# Designing a minibinder for an isochorismatase-like protein

The target, an isochorismatase-like domain-containing protein from Bacilli: MKALIVIDYTFDFVEGRLPCGQPAIDIEGRISELTEQFVQAGDDVVMAVDLHDDEDAYHPEHRLFPPHNIRGTAGRQLYGKLDEVYQANRDSIYWMDKTRYSAFCGTDLELRLRARGIQELHLVGVCTLSLWKCA

The starting binder, 94 residues long: DDDYPLTITLEGSAPLGGPFTETVRFDDGTVVTVTPDPGNNTATVEIDEDNTTTKEFDDDTEEVELEASNDDADVRLRAFKIGNSWIFILTITL

The binder's first strand pairs backbone to backbone with the target's Q119–G125 stretch. Around it, the binder meets target helices at P23–R30 and L113–R114, and a loop at T128–W132. All structures and binding effects here come from computation, and none has been measured.

## Round 1

What happens with E11N, in the binder's first strand?

Result: It is predicted to destabilize the complex greatly. Binder E11 forms a salt bridge with target R30, hydrogen-bonds to H122 and packs against V124. The variant has no reliable pose, perhaps because asparagine is too short and lacks the charge to engage R30.

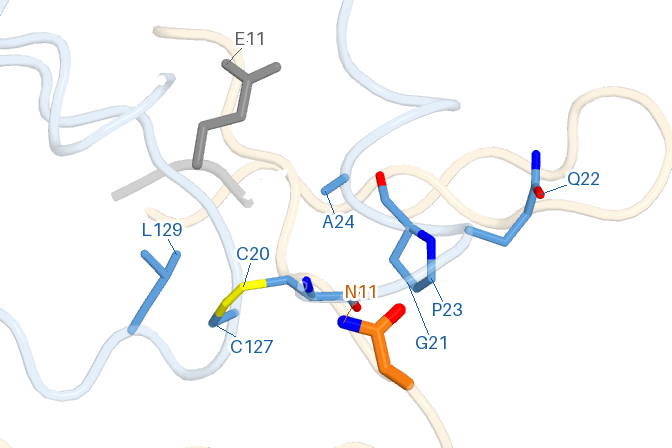
E11N overlaid on the earlier pose near target Q22, P23 and L129, with the old side chain gray, the new one orange and target residues blue. In every panel, a dashed line is a polar contact in that particular model; the discussion ignores those that don't recur across predictions.

## Round 2

How does E11Y fare at the same position?

Result: This substitution is predicted to destabilize the complex, so E11 stays. Tyrosine packs against target L34, H122 and V124 and keeps the H122 hydrogen bond, but loses the R30 salt bridge and the backbone bond to G125. Extra packing apparently cannot compensate.

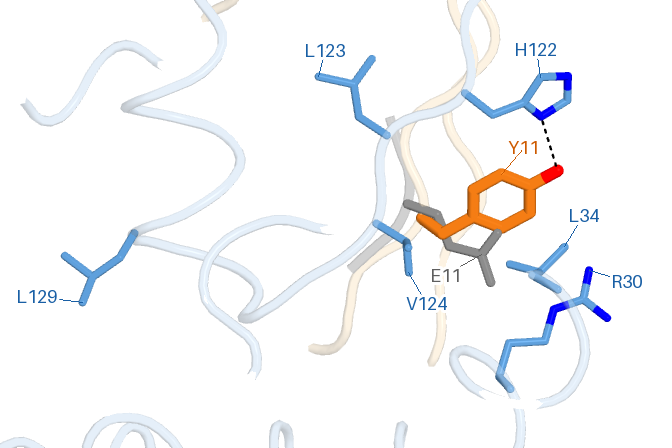
E11Y with target R30, L34, H122 and V124.

## Round 3

What does N84A do in a binder loop?

Result: Predicted stability is about the same, and N84 stays. Both residues bond to target D26 through their backbone, which likely makes the side chain dispensable.

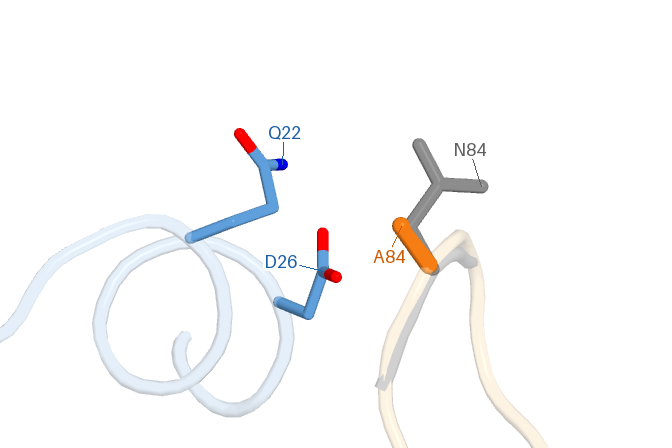
N84A with target Q22 and D26.

## Round 4

What about T23Y, in the binder's second strand?

Result: It is predicted to make little difference and is dropped. Threonine has no consistent target contact, and tyrosine only grazes target L129 and S130.

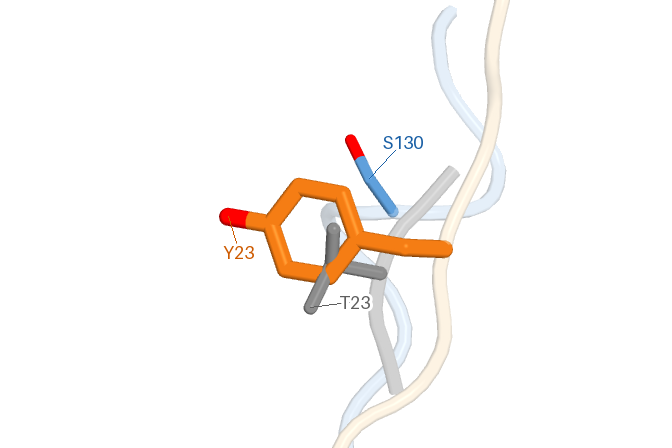
T23Y with target S130.

## Round 5

How does Y4W affect the binder's N-terminal loop?

Result: It is predicted to stabilize the complex greatly, giving the best design so far. Tyrosine packs against target L113, R114 and I118 and bonds to their backbones. Tryptophan keeps the I118 bond and the L113 and R114 packing, and also reaches F104, E110 and L121. Its larger ring probably fills this partly hydrophobic pocket better.

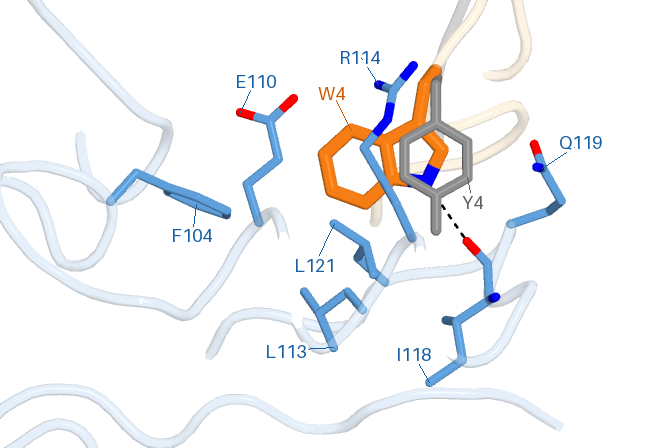
Y4W with target F104, E110, L113, R114, I118 and L121.

## Round 6

What follows from T21E, in another binder loop?

Result: The predicted stability hardly moves, and T21 remains. Neither residue makes lasting contact with the target.

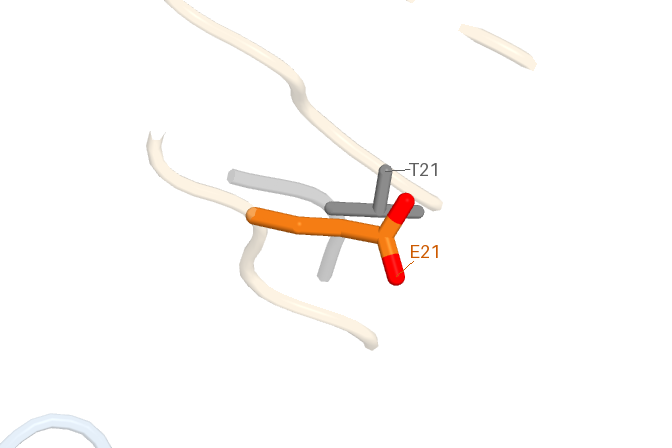
T21E, with no target residue close enough to draw.

## Round 7

What is the effect of E22A, in the binder's second strand?

Result: The complex is predicted to be strongly destabilized, so E22 stays. Glutamate packs against target L129, which alanine only brushes. Elsewhere, binder W4 and P5 lose target L121, and binder L6 loses its backbone pairing with Q119. The shorter side chain may let the binder settle differently.

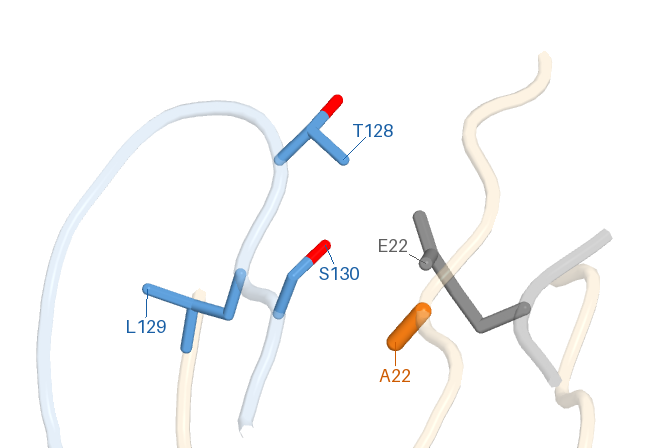
E22A with target T128, L129 and S130.

## Round 8

How does I8L play out in the binder's first strand?

Result: It is predicted to stabilize the complex and is carried forward with W4. Isoleucine packs against target L123 and W132, leucine only against W132, while binder L6 gains packing on target Q119. These contacts do not clearly explain the gain.

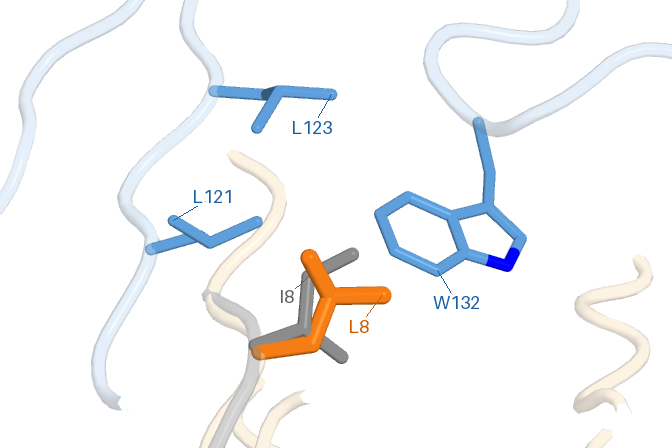
I8L with target L121, L123 and W132.

## Round 9

What does E22Q do at binder position 22?

Result: Stability is predicted to be essentially unchanged, and E22 remains. Both side chains now only skim the target loop around T128. Taken with alanine, this suggests that length or polarity matters more here than charge.

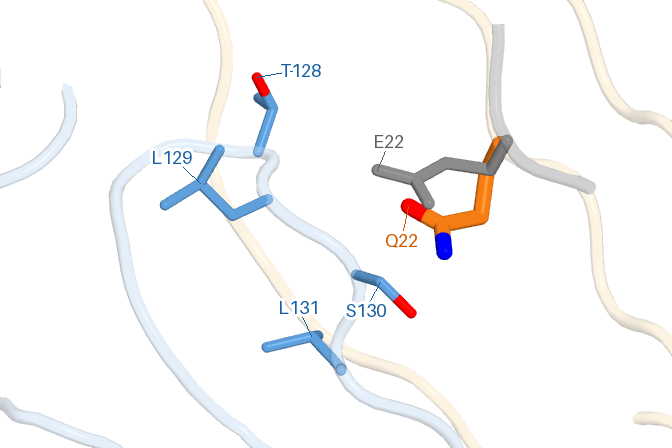
E22Q with target T128, L129, S130 and L131.

## Round 10

What happens when P5Q, L8Y and L10W come together, in and just before the binder's first strand?

Result: The trio is predicted to destabilize the complex greatly and is discarded. Binder position 5 loses its packing on target Q119, L121 and W132, position 8 trades W132 for L123, and position 10 keeps L123 but loses L131. The binder shifts, and its W4 loses target F104 and L121. The larger rings may crowd the interface, but no substitution can be singled out.

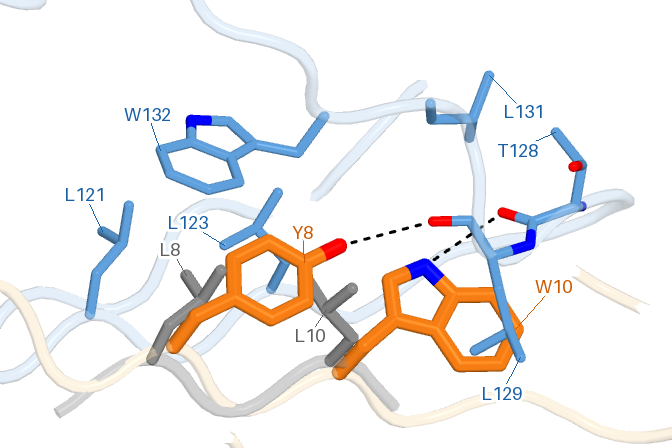
L8Y and L10W with target L121, L123, L131 and W132.

## Round 11

How does the binder respond to W4Q, E11L and second-strand F26L?

Result: A large destabilization is predicted, and none is kept. No dependable pose emerges. Removing the ring from the target's L113 pocket and the charge facing target R30 could each contribute, and the share of F26L is unknown.

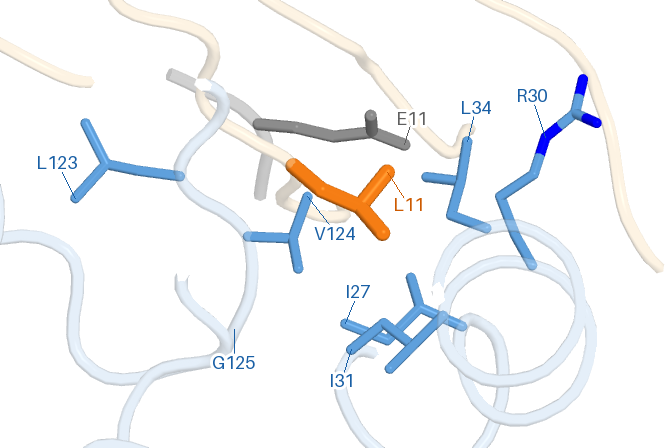
E11L with target I27, R30, L34 and V124.

## Round 12

What about A14V, in the binder's first strand?

Result: It is predicted to leave stability much as it is, and A14 stays. Either side chain only grazes target P23.

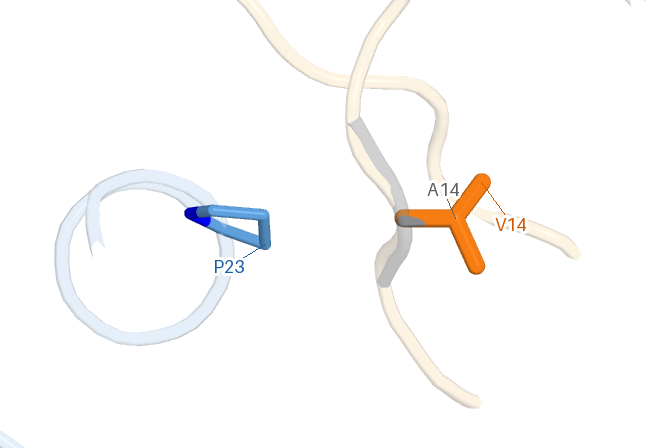
A14V with target P23.

## Round 13

What does D3N do near the binder's N-terminus?

Result: No appreciable change in stability is predicted, so D3 remains. Charged or neutral, this residue makes only glancing contact with target Q119.

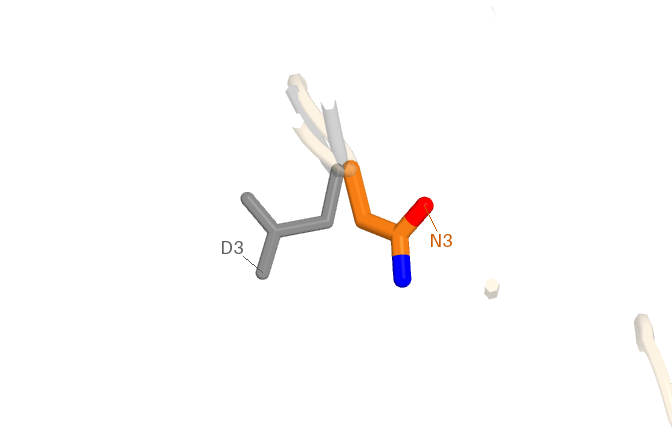
D3N, with no target residue close enough to draw.

## Round 14

How does T7I fare in the binder's paired strand?

Result: The predicted effect is neutral, and T7 stays. Both residues pair with the backbone of target Q119 and L121 and pack against E120. Both are also beta-branched, a shape that suits strands.

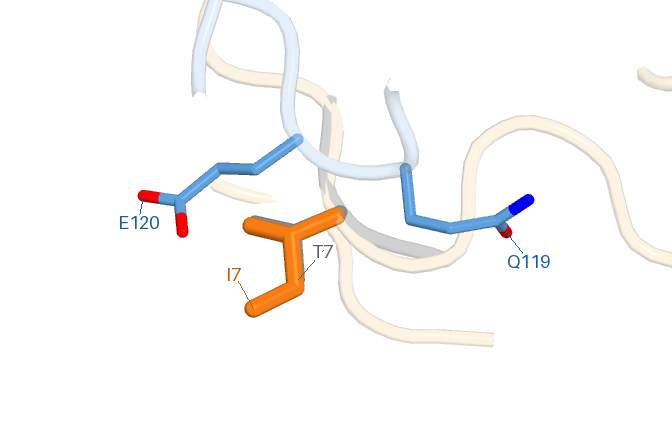
T7I with target Q119 and E120.

## Round 15

What is the effect of F26Q, in the binder's second strand?

Result: It is predicted to destabilize the complex severely, so F26 stays. Neither residue steadily touches the target, so direct contacts do not explain this. Binder W4 and P5 both lose target L121, suggesting that phenylalanine may support the binder's own structure.

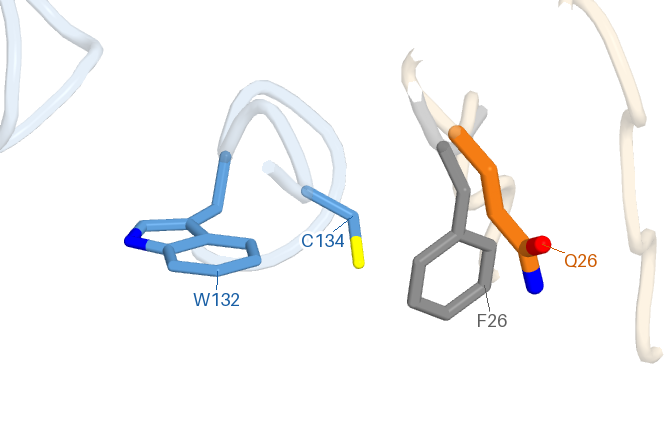
F26Q with target W132 and C134.

## Round 16

What follows from L8E and E11L in the binder's first strand, plus I89D in its eighth?

Result: Together they are predicted to destabilize the complex greatly, and all are dropped. The binder has no trustworthy pose. A charge replaces the leucine against target W132, the salt bridge to R30 becomes impossible, and a second charge replaces an isoleucine that only grazes R30. Their effects cannot be separated.

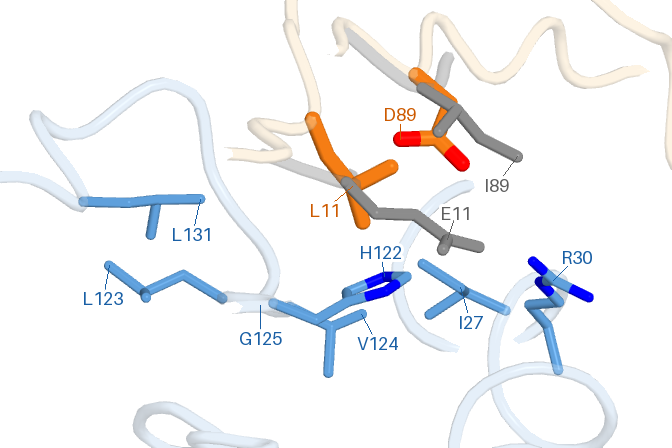
E11L and I89D overlaid on the earlier pose, with target I27, R30, H122 and V124.

## Round 17

How do L6R, G12N and E22Q act together, in the binder's N-terminal loop and first two strands?

Result: They are predicted to stabilize the complex, and all three are carried forward. Binder R6 keeps leucine's pairing and packing with target Q119 and adds a hydrogen bond to it through its own backbone. Position 12 trades light contact with target I27 and G125 for a graze of L129, Q22 of the binder has no steady contact, and binder E11 loses its G125 bond. E22Q is neutral alone, which points toward the other two without crediting either.

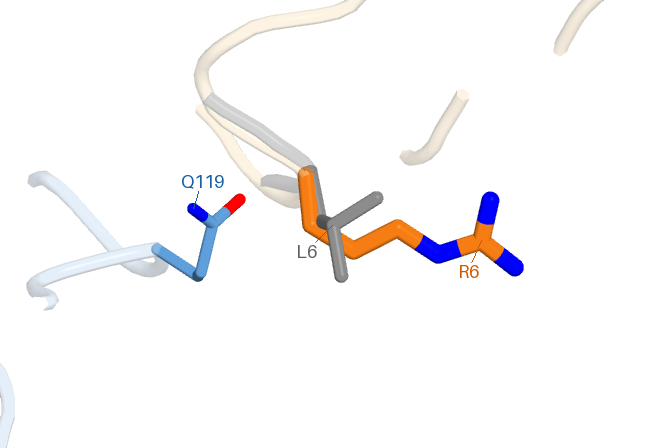
L6R with target Q119.

## Round 18

What does A14V do in this new background?

Result: Predicted stability again changes little, and A14 stays. Valine, like alanine, only brushes target P23, although binder L10 regains packing on target L131.

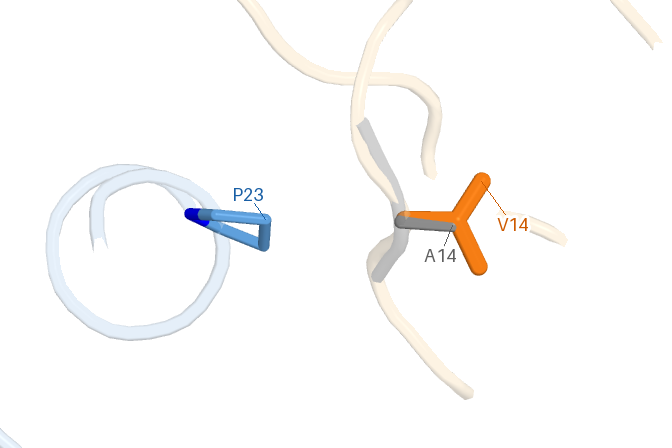
A14V with target P23.

## The best design overall

The round 17 design carries Y4W, L6R, I8L, G12N and E22Q. It is predicted to form a much more stable complex than the starting binder, with a confidently modelled interface.

Its sequence: DDDWPRTLTLENSAPLGGPFTQTVRFDDGTVVTVTPDPGNNTATVEIDEDNTTTKEFDDDTEEVELEASNDDADVRLRAFKIGNSWIFILTITL

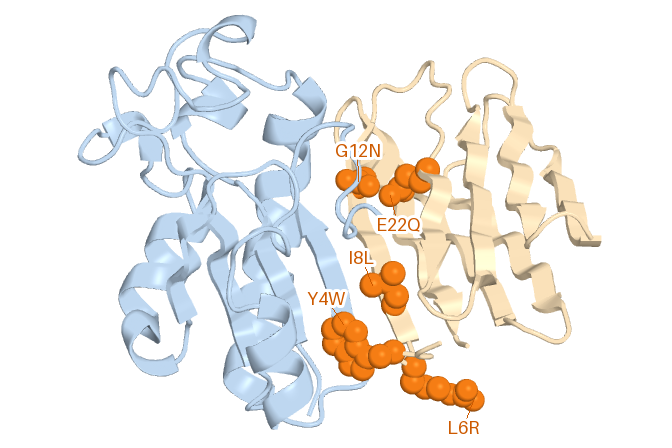
The final complex, with the target pale blue, the binder pale orange and side chains that differ from the start as orange spheres.

## What this target wants from a binder

The predictions favor a strand paired with target Q119, L121 and L123 through the backbone of binder positions 6, 7, 9 and 11, with an anchor at each end. Position 4 favors tryptophan, a large ring for the pocket around target F104, L113 and L121. Position 11 favors glutamate, long and acidic enough to reach target R30.

Between the anchors, the favored design has nonpolar P5, L8 and L10 against target L121, W132 and L123. Binder S13, P15, S85 and I87 cover the target's P23–I27 helix, though none is varied here. Binder position 22 accepts a long polar side chain, and positions 3, 7, 14, 21, 23 and 84 tolerate the substitutions tried.

The predictions argue against asparagine or tyrosine at binder position 11, alanine at 22 and glutamine at 26. Bulky rings at 8 and 10, or a charge at 8, also look risky, though that evidence comes only from combined substitutions.